# Swapping side chains on a minibinder for a Pezizales retinol dehydrogenase-like protein

The target is a Pezizales protein annotated as similar to retinol dehydrogenase 12 (acc. no. Q8BYK4).

Target sequence: MAPAPEFELSTIPDQSGRVIIVTGGNTGLGKESIAALCKAGGKVYMASRTESKALAAIDDIKKTLPNADLHYLHLDLMSFSSVSAFAKSFLEKESRLDLLMNNAGVMAMPYSRTQEGYEIQFGTNHMGHYLLTKLLLPAIPAGGRIVNLSSFGHNAATSGINISAADHAKQVDQLAAQLESSSTWGRYGIAKLANILHAKELARRYPQITSVSCHPGVIISDLYNAFVGQSRIMGLGVSAVKCFTTPLEKGAFNQLFCATMPVENGGYYVPVGRLAEKAWWHEKPSKYAKDDKLAERLWEWSAEEVKKHGF

Starting minibinder: MTVDEAIEAVKKKMEENSAANAQWFAENPEYYEGGDFEEPPEYNKQAEFENKYVTLLGMLLIYKELQ

Here is the predicted structure of the unmutated complex.
Amino acid sequence: MAPAPEFELSTIPDQSGRVIIVTGGNTGLGKESIAALCKAGGKVYMASRTESKALAAIDDIKKTLPNADLHYLHLDLMSFSSVSAFAKSFLEKESRLDLLMNNAGVMAMPYSRTQEGYEIQFGTNHMGHYLLTKLLLPAIPAGGRIVNLSSFGHNAATSGINISAADHAKQVDQLAAQLESSSTWGRYGIAKLANILHAKELARRYPQITSVSCHPGVIISDLYNAFVGQSRIMGLGVSAVKCFTTPLEKGAFNQLFCATMPVENGGYYVPVGRLAEKAWWHEKPSKYAKDDKLAERLWEWSAEEVKKHGF
Amino acid sequence: MTVDEAIEAVKKKMEENSAANAQWFAENPEYYEGGDFEEPPEYNKQAEFENKYVTLLGMLLIYKELQ
Repeated sequence: MAPAPEFELSTIPDQSGRVIIVTGGNTGLGKESIAALCKAGGKVYMASRTESKALAAIDDIKKTLPNADLHYLHLDLMSFSSVSAFAKSFLEKESRLDLLMNNAGVMAMPYSRTQEGYEIQFGTNHMGHYLLTKLLLPAIPAGGRIVNLSSFGHNAATSGINISAADHAKQVDQLAAQLESSSTWGRYGIAKLANILHAKELARRYPQITSVSCHPGVIISDLYNAFVGQSRIMGLGVSAVKCFTTPLEKGAFNQLFCATMPVENGGYYVPVGRLAEKAWWHEKPSKYAKDDKLAERLWEWSAEEVKKHGF
Repeated sequence: MTVDEAIEAVKKKMEENSAANAQWFAENPEYYEGGDFEEPPEYNKQAEFENKYVTLLGMLLIYKELQ
């Protein structure tokens, strides 16, 4: 197996002529991704909720990149009407979308609901991005790309996504019960698992578009004492654990790799640019992240749900 | 300590974190509604918690599958 290429920001191919959307780009890894894509010549839309934060982030980026082709459009992933309005506004300005980076996410939120009644982490991280992607797909040409941000925390979805019932109404009840009974991190895991499954199903349904998921990495600085004491029982524990930590300054590298470099359609990538199913044992996706039938079922379930709301 | 006991211990830490998060969001509703200021210190604490305990849960579950 060939080693993954060394990725640096200078490795990013010229992005001139590409139209790009990054969700949640006013802070963190999204902002870093936008800056890198703008530096490479891309036309980038920062899609985020709070205009003042977005404009401040744009000002910051333009201090070092004064010629950045960078635009703000309001997007609240907790609201289907906001997602629809965003897609309409974008398509009035642009005839094509070359890269959709579904980067936004909420983490560790207490239980509440989006405007459409979905649990807030699942509703924001999955349902909002599902609808956004659906509405933008007609503008994505062959060779276009979709990158879904997930997390190693998708492993906290220890029972997958409960939509196994025979009819949709029972599936709705089944998933609602799962989310209501899950812990905060369990709900996060379910949403992040959905991000992986969505990219997998996109690849199956739209093979002319490259769709992948990835996580930005993990830092394992303190292991639970009992876990460290059992490391010899686990075999390669300590040595293998160090292999997948990500330096802080390289936090956006994996999503930028997935956005700009050759990748396997439908793949889930670990930092940097490594397909998770071929990675070390501790980096592998959960069994649910590899479940093609679950990916198909989630897609169909999501399609029915957005249809209920007029989409 | 068995792998199952370690998994349960991590789940207890996750429950404690969830309770603390709920209290923090109750005291800081602007973040619940999308926030109006720069990235809060509590976001960094949750990212660190994810890296330590949610990651550990994932590794324990993978290890259990390999037994």

All structures and outcomes here are computed, not measured, and come from evaluating the interfaces of predicted complexes.

## G58S

In the starting design, our first reference, G58 on helix 3 grazes target F152 and N155. For the G58S candidate, predicted binding deteriorates. The serine rests against both residues and hydrogen-bonds to the backbone of target F152, so its contacts do not explain the setback. The reference stays, since only an improvement replaces it.

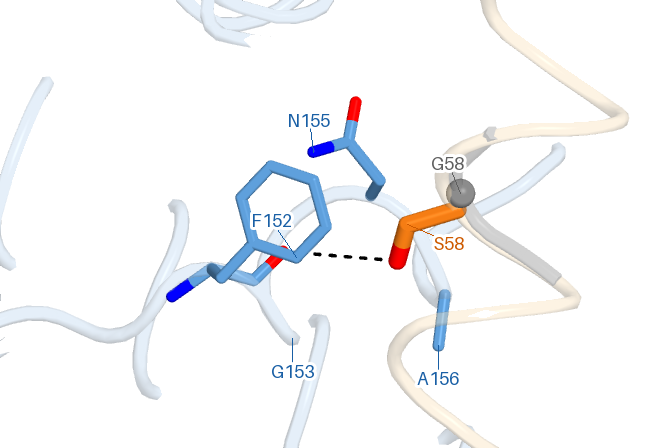
G58S beside target F152 and N155, with the old residue gray, the new one orange and target residues blue. In every panel, a dashed line is a polar contact in that particular model; a bond that most other predictions lack is treated as absent in the text.

## M1H/A9K/F25I

Binder M1 and A9 have no lasting target contact, while F25 on helix 1 lies against target M109 and P110. As a result of M1H/A9K/F25I, predicted affinity drops sharply. The candidate cannot be placed reliably on the target. Losing the aromatic ring is a plausible cause, but the swaps cannot be separated.

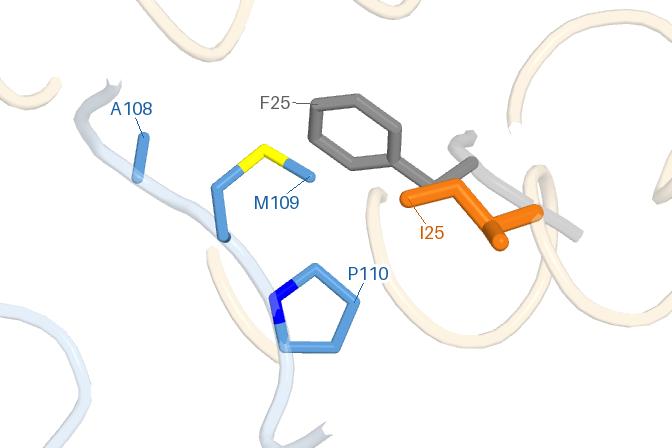
F25I with target A108, M109 and P110.

## K52Q

Binder K52, on helix 3, only brushes target I219. In brief, the prediction for K52Q is much worse. No dependable bound arrangement emerges. The lysine's charge may matter to the binder's fold or orientation, but its slight contact offers no explanation.

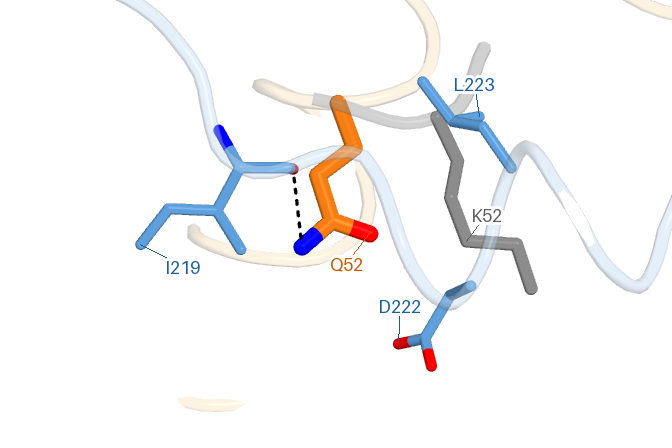
K52Q with target I219, D222 and L223.

## L60W/Y63F/L66D

Late in helix 3, binder L60 has no steady partner. Binder Y63 touches target I233 and M234, hydrogen-bonding to the former's backbone, and binder L66 meets target W281. As for L60W/Y63F/L66D, it is predicted to bind more loosely.

The tryptophan reaches target S231 and M234, but the phenylalanine loses the hydrogen bond and the aspartate hardly meets target W281. Removing a hydroxyl and putting a charge beside an aromatic ring may together outweigh the gain.

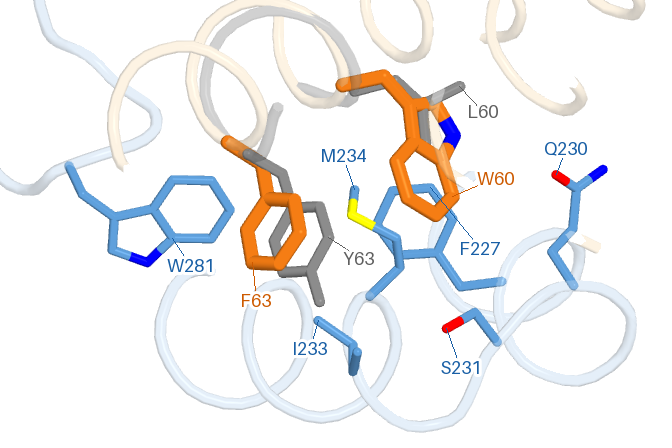
L60W and Y63F with target S231, I233, M234 and W281.

## F25L/T55W/L61H

Binder F25 rests on target M109 and P110. On helix 3, binder T55 nestles among target F152, V218 and F244, and binder L61 skims target N155 and T158. With the reference as the baseline, F25L/T55W/L61H greatly lowers predicted affinity. Its position on the target is uncertain. Tryptophan may be too bulky for the threonine's space, though either companion swap could contribute.

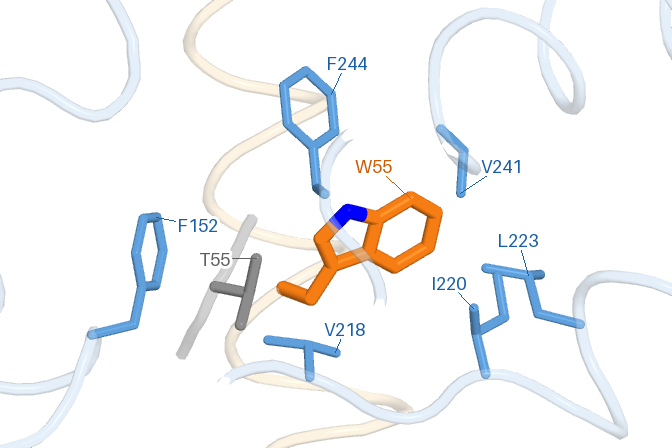
T55W with target F152, V218 and F244.

## D36Q

Binder D36 sits in a loop, lightly touching target T50 and K53. With D36Q, the modelled binder appears to hold the target less tightly. The glutamine grazes target R49 and M78 instead, and binder Y32 loses target M109. The negative charge may have suited the neighbourhood of target K53.

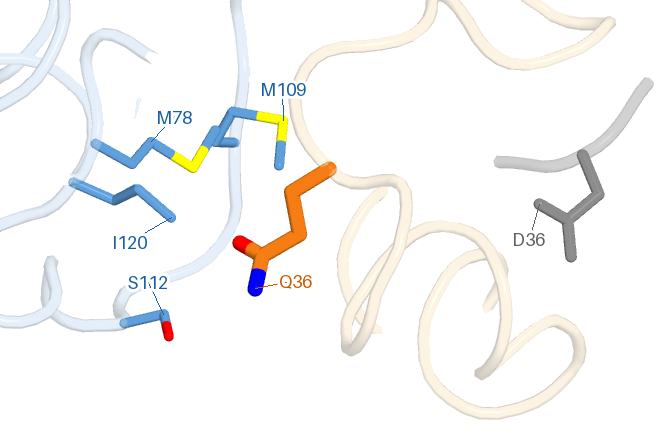
D36Q with target M78, M109 and S112, the old binder overlaid on the new pose.

## S18H

Binder S18, on helix 1, just reaches target T184 and W185. For the S18H candidate, predicted binding deteriorates severely. There is no trustworthy complex to inspect, but a histidine ring may crowd a spot where serine fits.

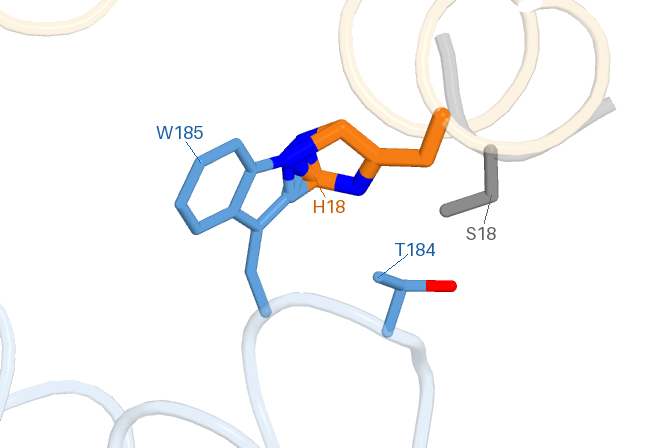
S18H with target T184 and W185.

## E50G

Binder E50, on helix 3, lies against target M107, W185 and Y188 and hydrogen-bonds to target S151 and Y188. After E50G, predicted affinity roughly holds, and the swap is not kept.

The glycine merely brushes target W185. The binder shifts, bringing its V10 onto target F227 while its F49 leaves target W185. New contacts may offset the losses, so a well-connected residue is not necessarily essential.

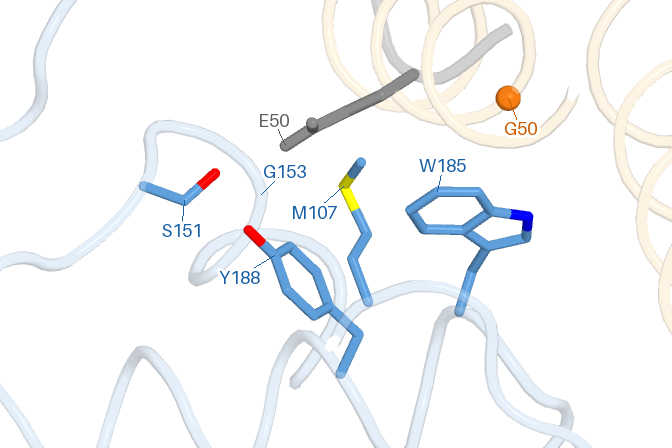
E50G with target M107, S151, W185 and Y188.

## E38G/Y63F/L66M

Binder loop residue E38 has no steady partner, while the binder's Y63 engages target I233 and M234 and its L66 meets target W281. Summed up, the forecast for E38G/Y63F/L66M is far worse. The binding mode is unresolved. Both candidates containing Y63F fare poorly, which casts suspicion on the missing hydroxyl, but neither isolates it.

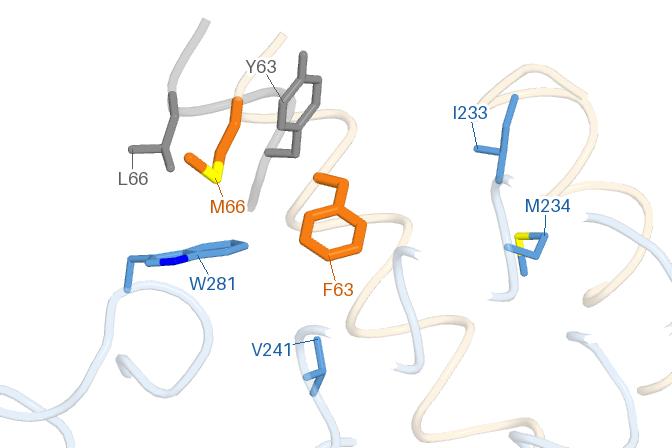
Y63F and L66M with target I233, M234 and W281.

## V54Y/L61S

On helix 3, binder V54 leans on target W185, and binder L61 skims target N155 and T158. Turning to V54Y/L61S, it is expected to bind far more loosely. No convincing placement is found. Tyrosine may overfill the valine's space, or serine may weaken the helix.

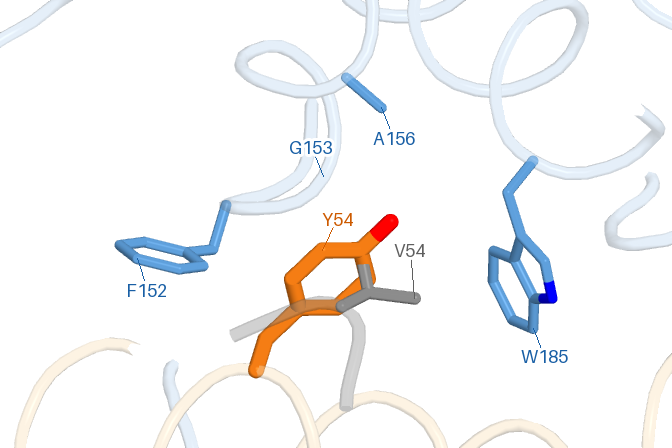
V54Y with target F152, G153, A156 and W185.

## D36L

Binder D36 makes glancing contact with target T50 and K53. Relative to the reference, D36L lowers computed affinity. The leucine only grazes target R49, and binder Y63 stops resting against target I233. Both a polar and a hydrophobic neutral replacement fall short, which suggests that the charge is useful.

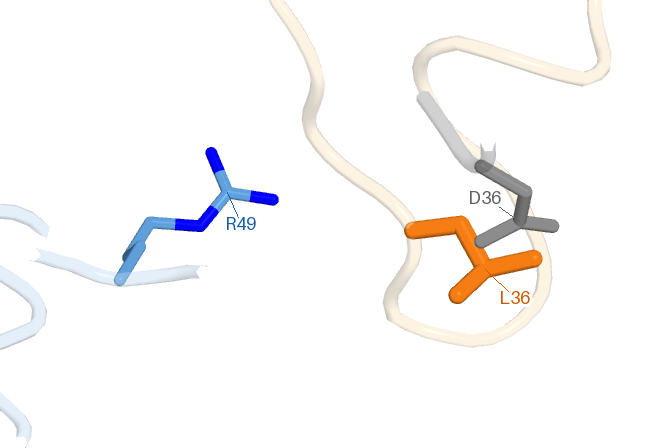
D36L with target R49, the old binder overlaid on the new pose.

## E33W/E50Q/L56F

Binder E33, on helix 2, brushes target R49. The binder's E50 hydrogen-bonds to target S151 and Y188, and its L56 lies against target Y224 and F227. With E33W/E50Q/L56F, the binder appears in prediction to bind much less tightly. It settles into no reliable position. Since position 50 tolerates glycine, the added aromatic bulk is a reasonable suspect, though glutamine is not cleared.

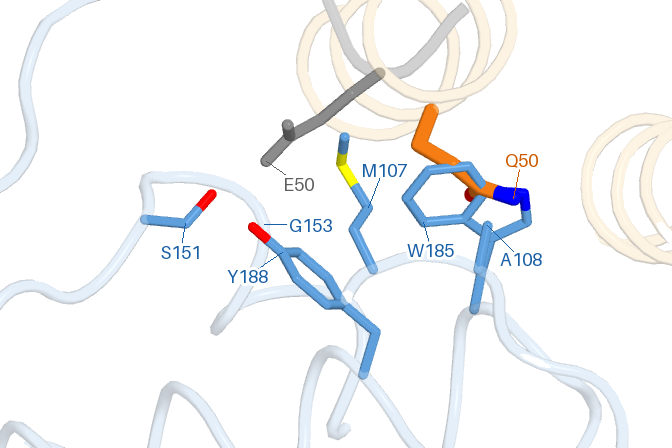
E50Q with target S151, W185 and Y188, the candidate overlaid on the earlier design's pose.

## G35K/N51M/L66I

Binder loop residue G35 skims target T50. On helix 3, binder N51 touches target V218 and I219, and binder L66 meets target W281. For the G35K/N51M/L66I candidate, predicted binding improves, and it becomes the reference.

The methionine lies along target P216, G217, I219, T246 and G251, and its backbone hydrogen-bonds to that of I219. The lysine grazes target R49, and the isoleucine keeps target W281. The binder also moves, bringing its N-terminal region onto target L223 and F227. Methionine's long, nonpolar side chain may suit this surface, but the credit belongs to the whole set.

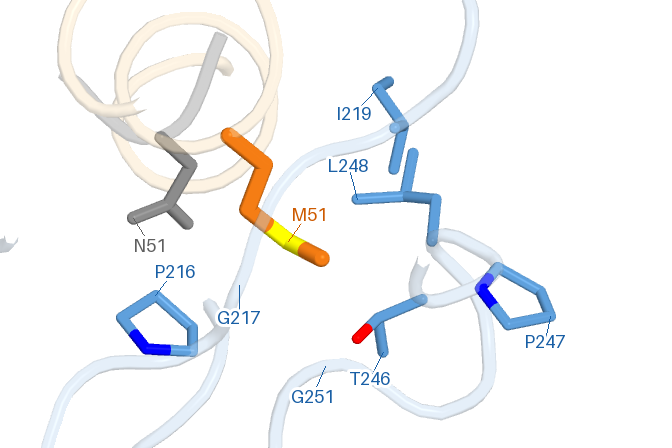
N51M with target P216, G217, I219 and T246, the old binder overlaid on the new pose.

## E50F/T55N

In the new reference, binder E50 touches target M107 and hydrogen-bonds to target S151 and Y188. Binder T55 contacts target F152, G217 and V218, hydrogen-bonding to the G217 backbone. As a result of E50F/T55N, computed affinity increases, and both swaps are carried forward.

The phenylalanine settles against target G153 and W185, and the asparagine hydrogen-bonds to the backbone of target I219. The binder shifts again, letting its S18 hydrogen-bond to target T184. An aromatic ring plausibly suits the tryptophan and avoids burying a charge, although neither swap is tested alone.

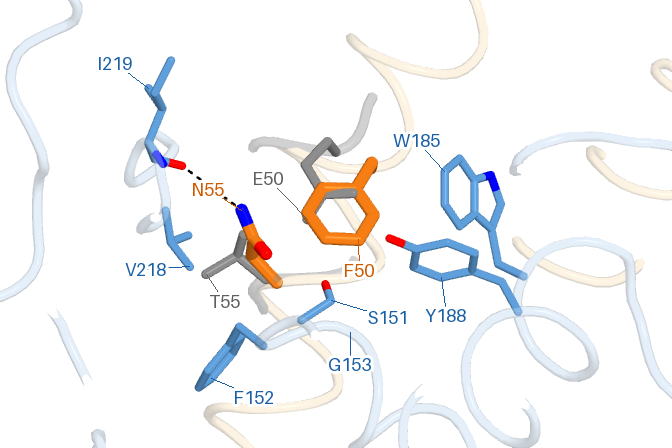
E50F/T55N with target G153, W185 and I219, the old binder overlaid on the new pose.

## Y63R

Binder Y63 now rests against target F227 and W281. In a word, the prediction for Y63R is worse, so the reference stands. The arginine only skims target I233, M234 and G235, and as the binder moves, its S18 and N21 lose hydrogen bonds to target T184. This largely hydrophobic patch probably prefers a ring to a charge.

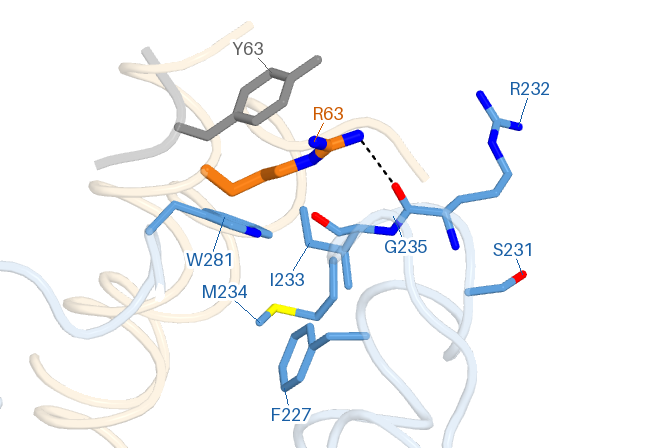
Y63R with target F227, I233, M234, G235 and W281.

## G58S on the current reference

Binder G58 still grazes target F152 and N155. As for G58S here, it is predicted to bind more tightly, and this candidate becomes the reference.

The serine again touches target F152 and hydrogen-bonds to its backbone. This time the binder repositions, setting its A9 and V10 against target F227 and its K11 against target W185. The same bond accompanies a setback in the starting design, so the benefit likely depends on how the rest of the binder sits.

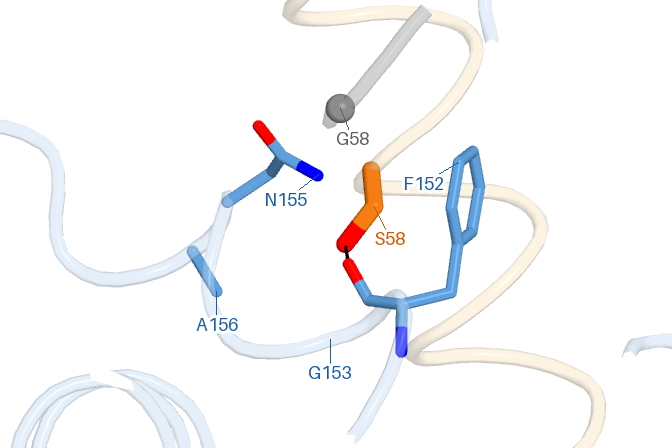
G58S with target F152, G153, N155 and A156.

## K13R/V54I

Binder K13, on helix 1, has no lasting contact, and binder V54 touches target Y188. Against the reference, K13R/V54I keeps predicted affinity near baseline and is not adopted. The arginine reaches target F227, and the isoleucine adds target G153, A156 and W185. Binder M51 loses target Y188, however, which may cancel those gains.

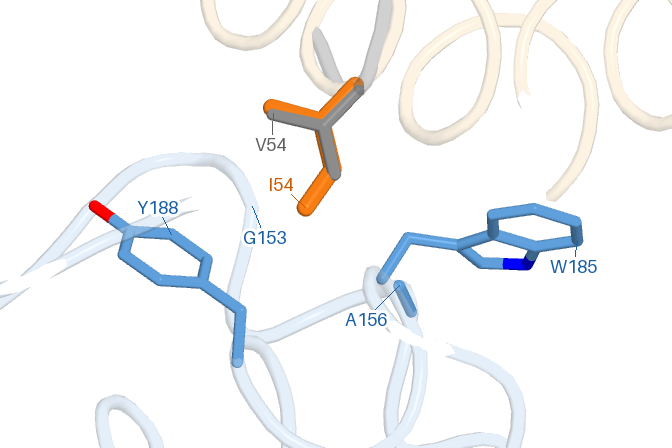
V54I with target G153, A156, W185 and Y188.

## The resulting design

The best design carries G35K/E50F/N51M/T55N/G58S/L66I. It is predicted to bind far better than the start, and its interface is modelled with confidence.

Final sequence: MTVDEAIEAVKKKMEENSAANAQWFAENPEYYEGKDFEEPPEYNKQAEFFMKYVNLLSMLLIYKEIQ

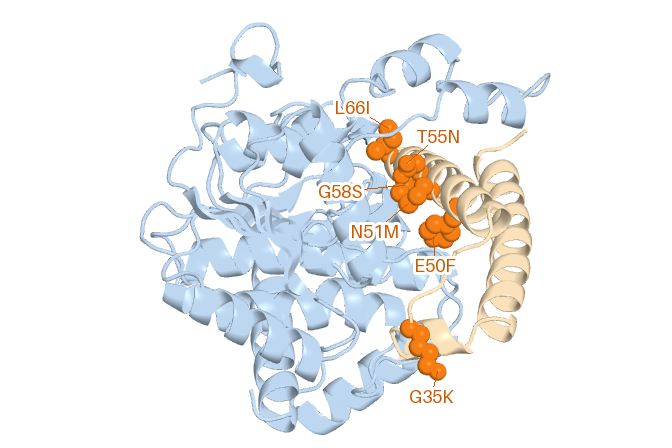
The final complex, with the target pale blue, the binder pale orange and side chains that differ from the start as orange spheres.

## What this target wants from a binder

The predictions favor a largely hydrophobic face on helix 3. Binder F50 and M51 cover target M107 and Y188, with the phenylalanine also reaching target W185. Binder Y53 and L56 meet target L223 and F227, binder M59 and I62 meet target F152, and binder Y63 and I66 meet target W281. The other helices add support, with binder M14 on target W185 and the binder's aromatic F25, Y31 and Y32 around target M109. Several of these roles are inferred from structure alone.

Polar groups are favored at particular spots. Binder S58 and Y63 hydrogen-bond to the target backbone, although the serine helps only in the later design. Binder N55 fits beside target F152 and V218, and the acidic binder D36 hydrogen-bonds to target S52.

On the binder, the predictions argue against histidine at 18, glutamine or leucine at 36, glutamine at 52 and arginine at 63. Less certainly, because these swaps come in groups, they disfavor losing the ring at 25 or the hydroxyl at 63, and adding large aromatics at 54 to 56. Each preference belongs to the design in which it is tested, so a swap can deserve another look once the binder has shifted.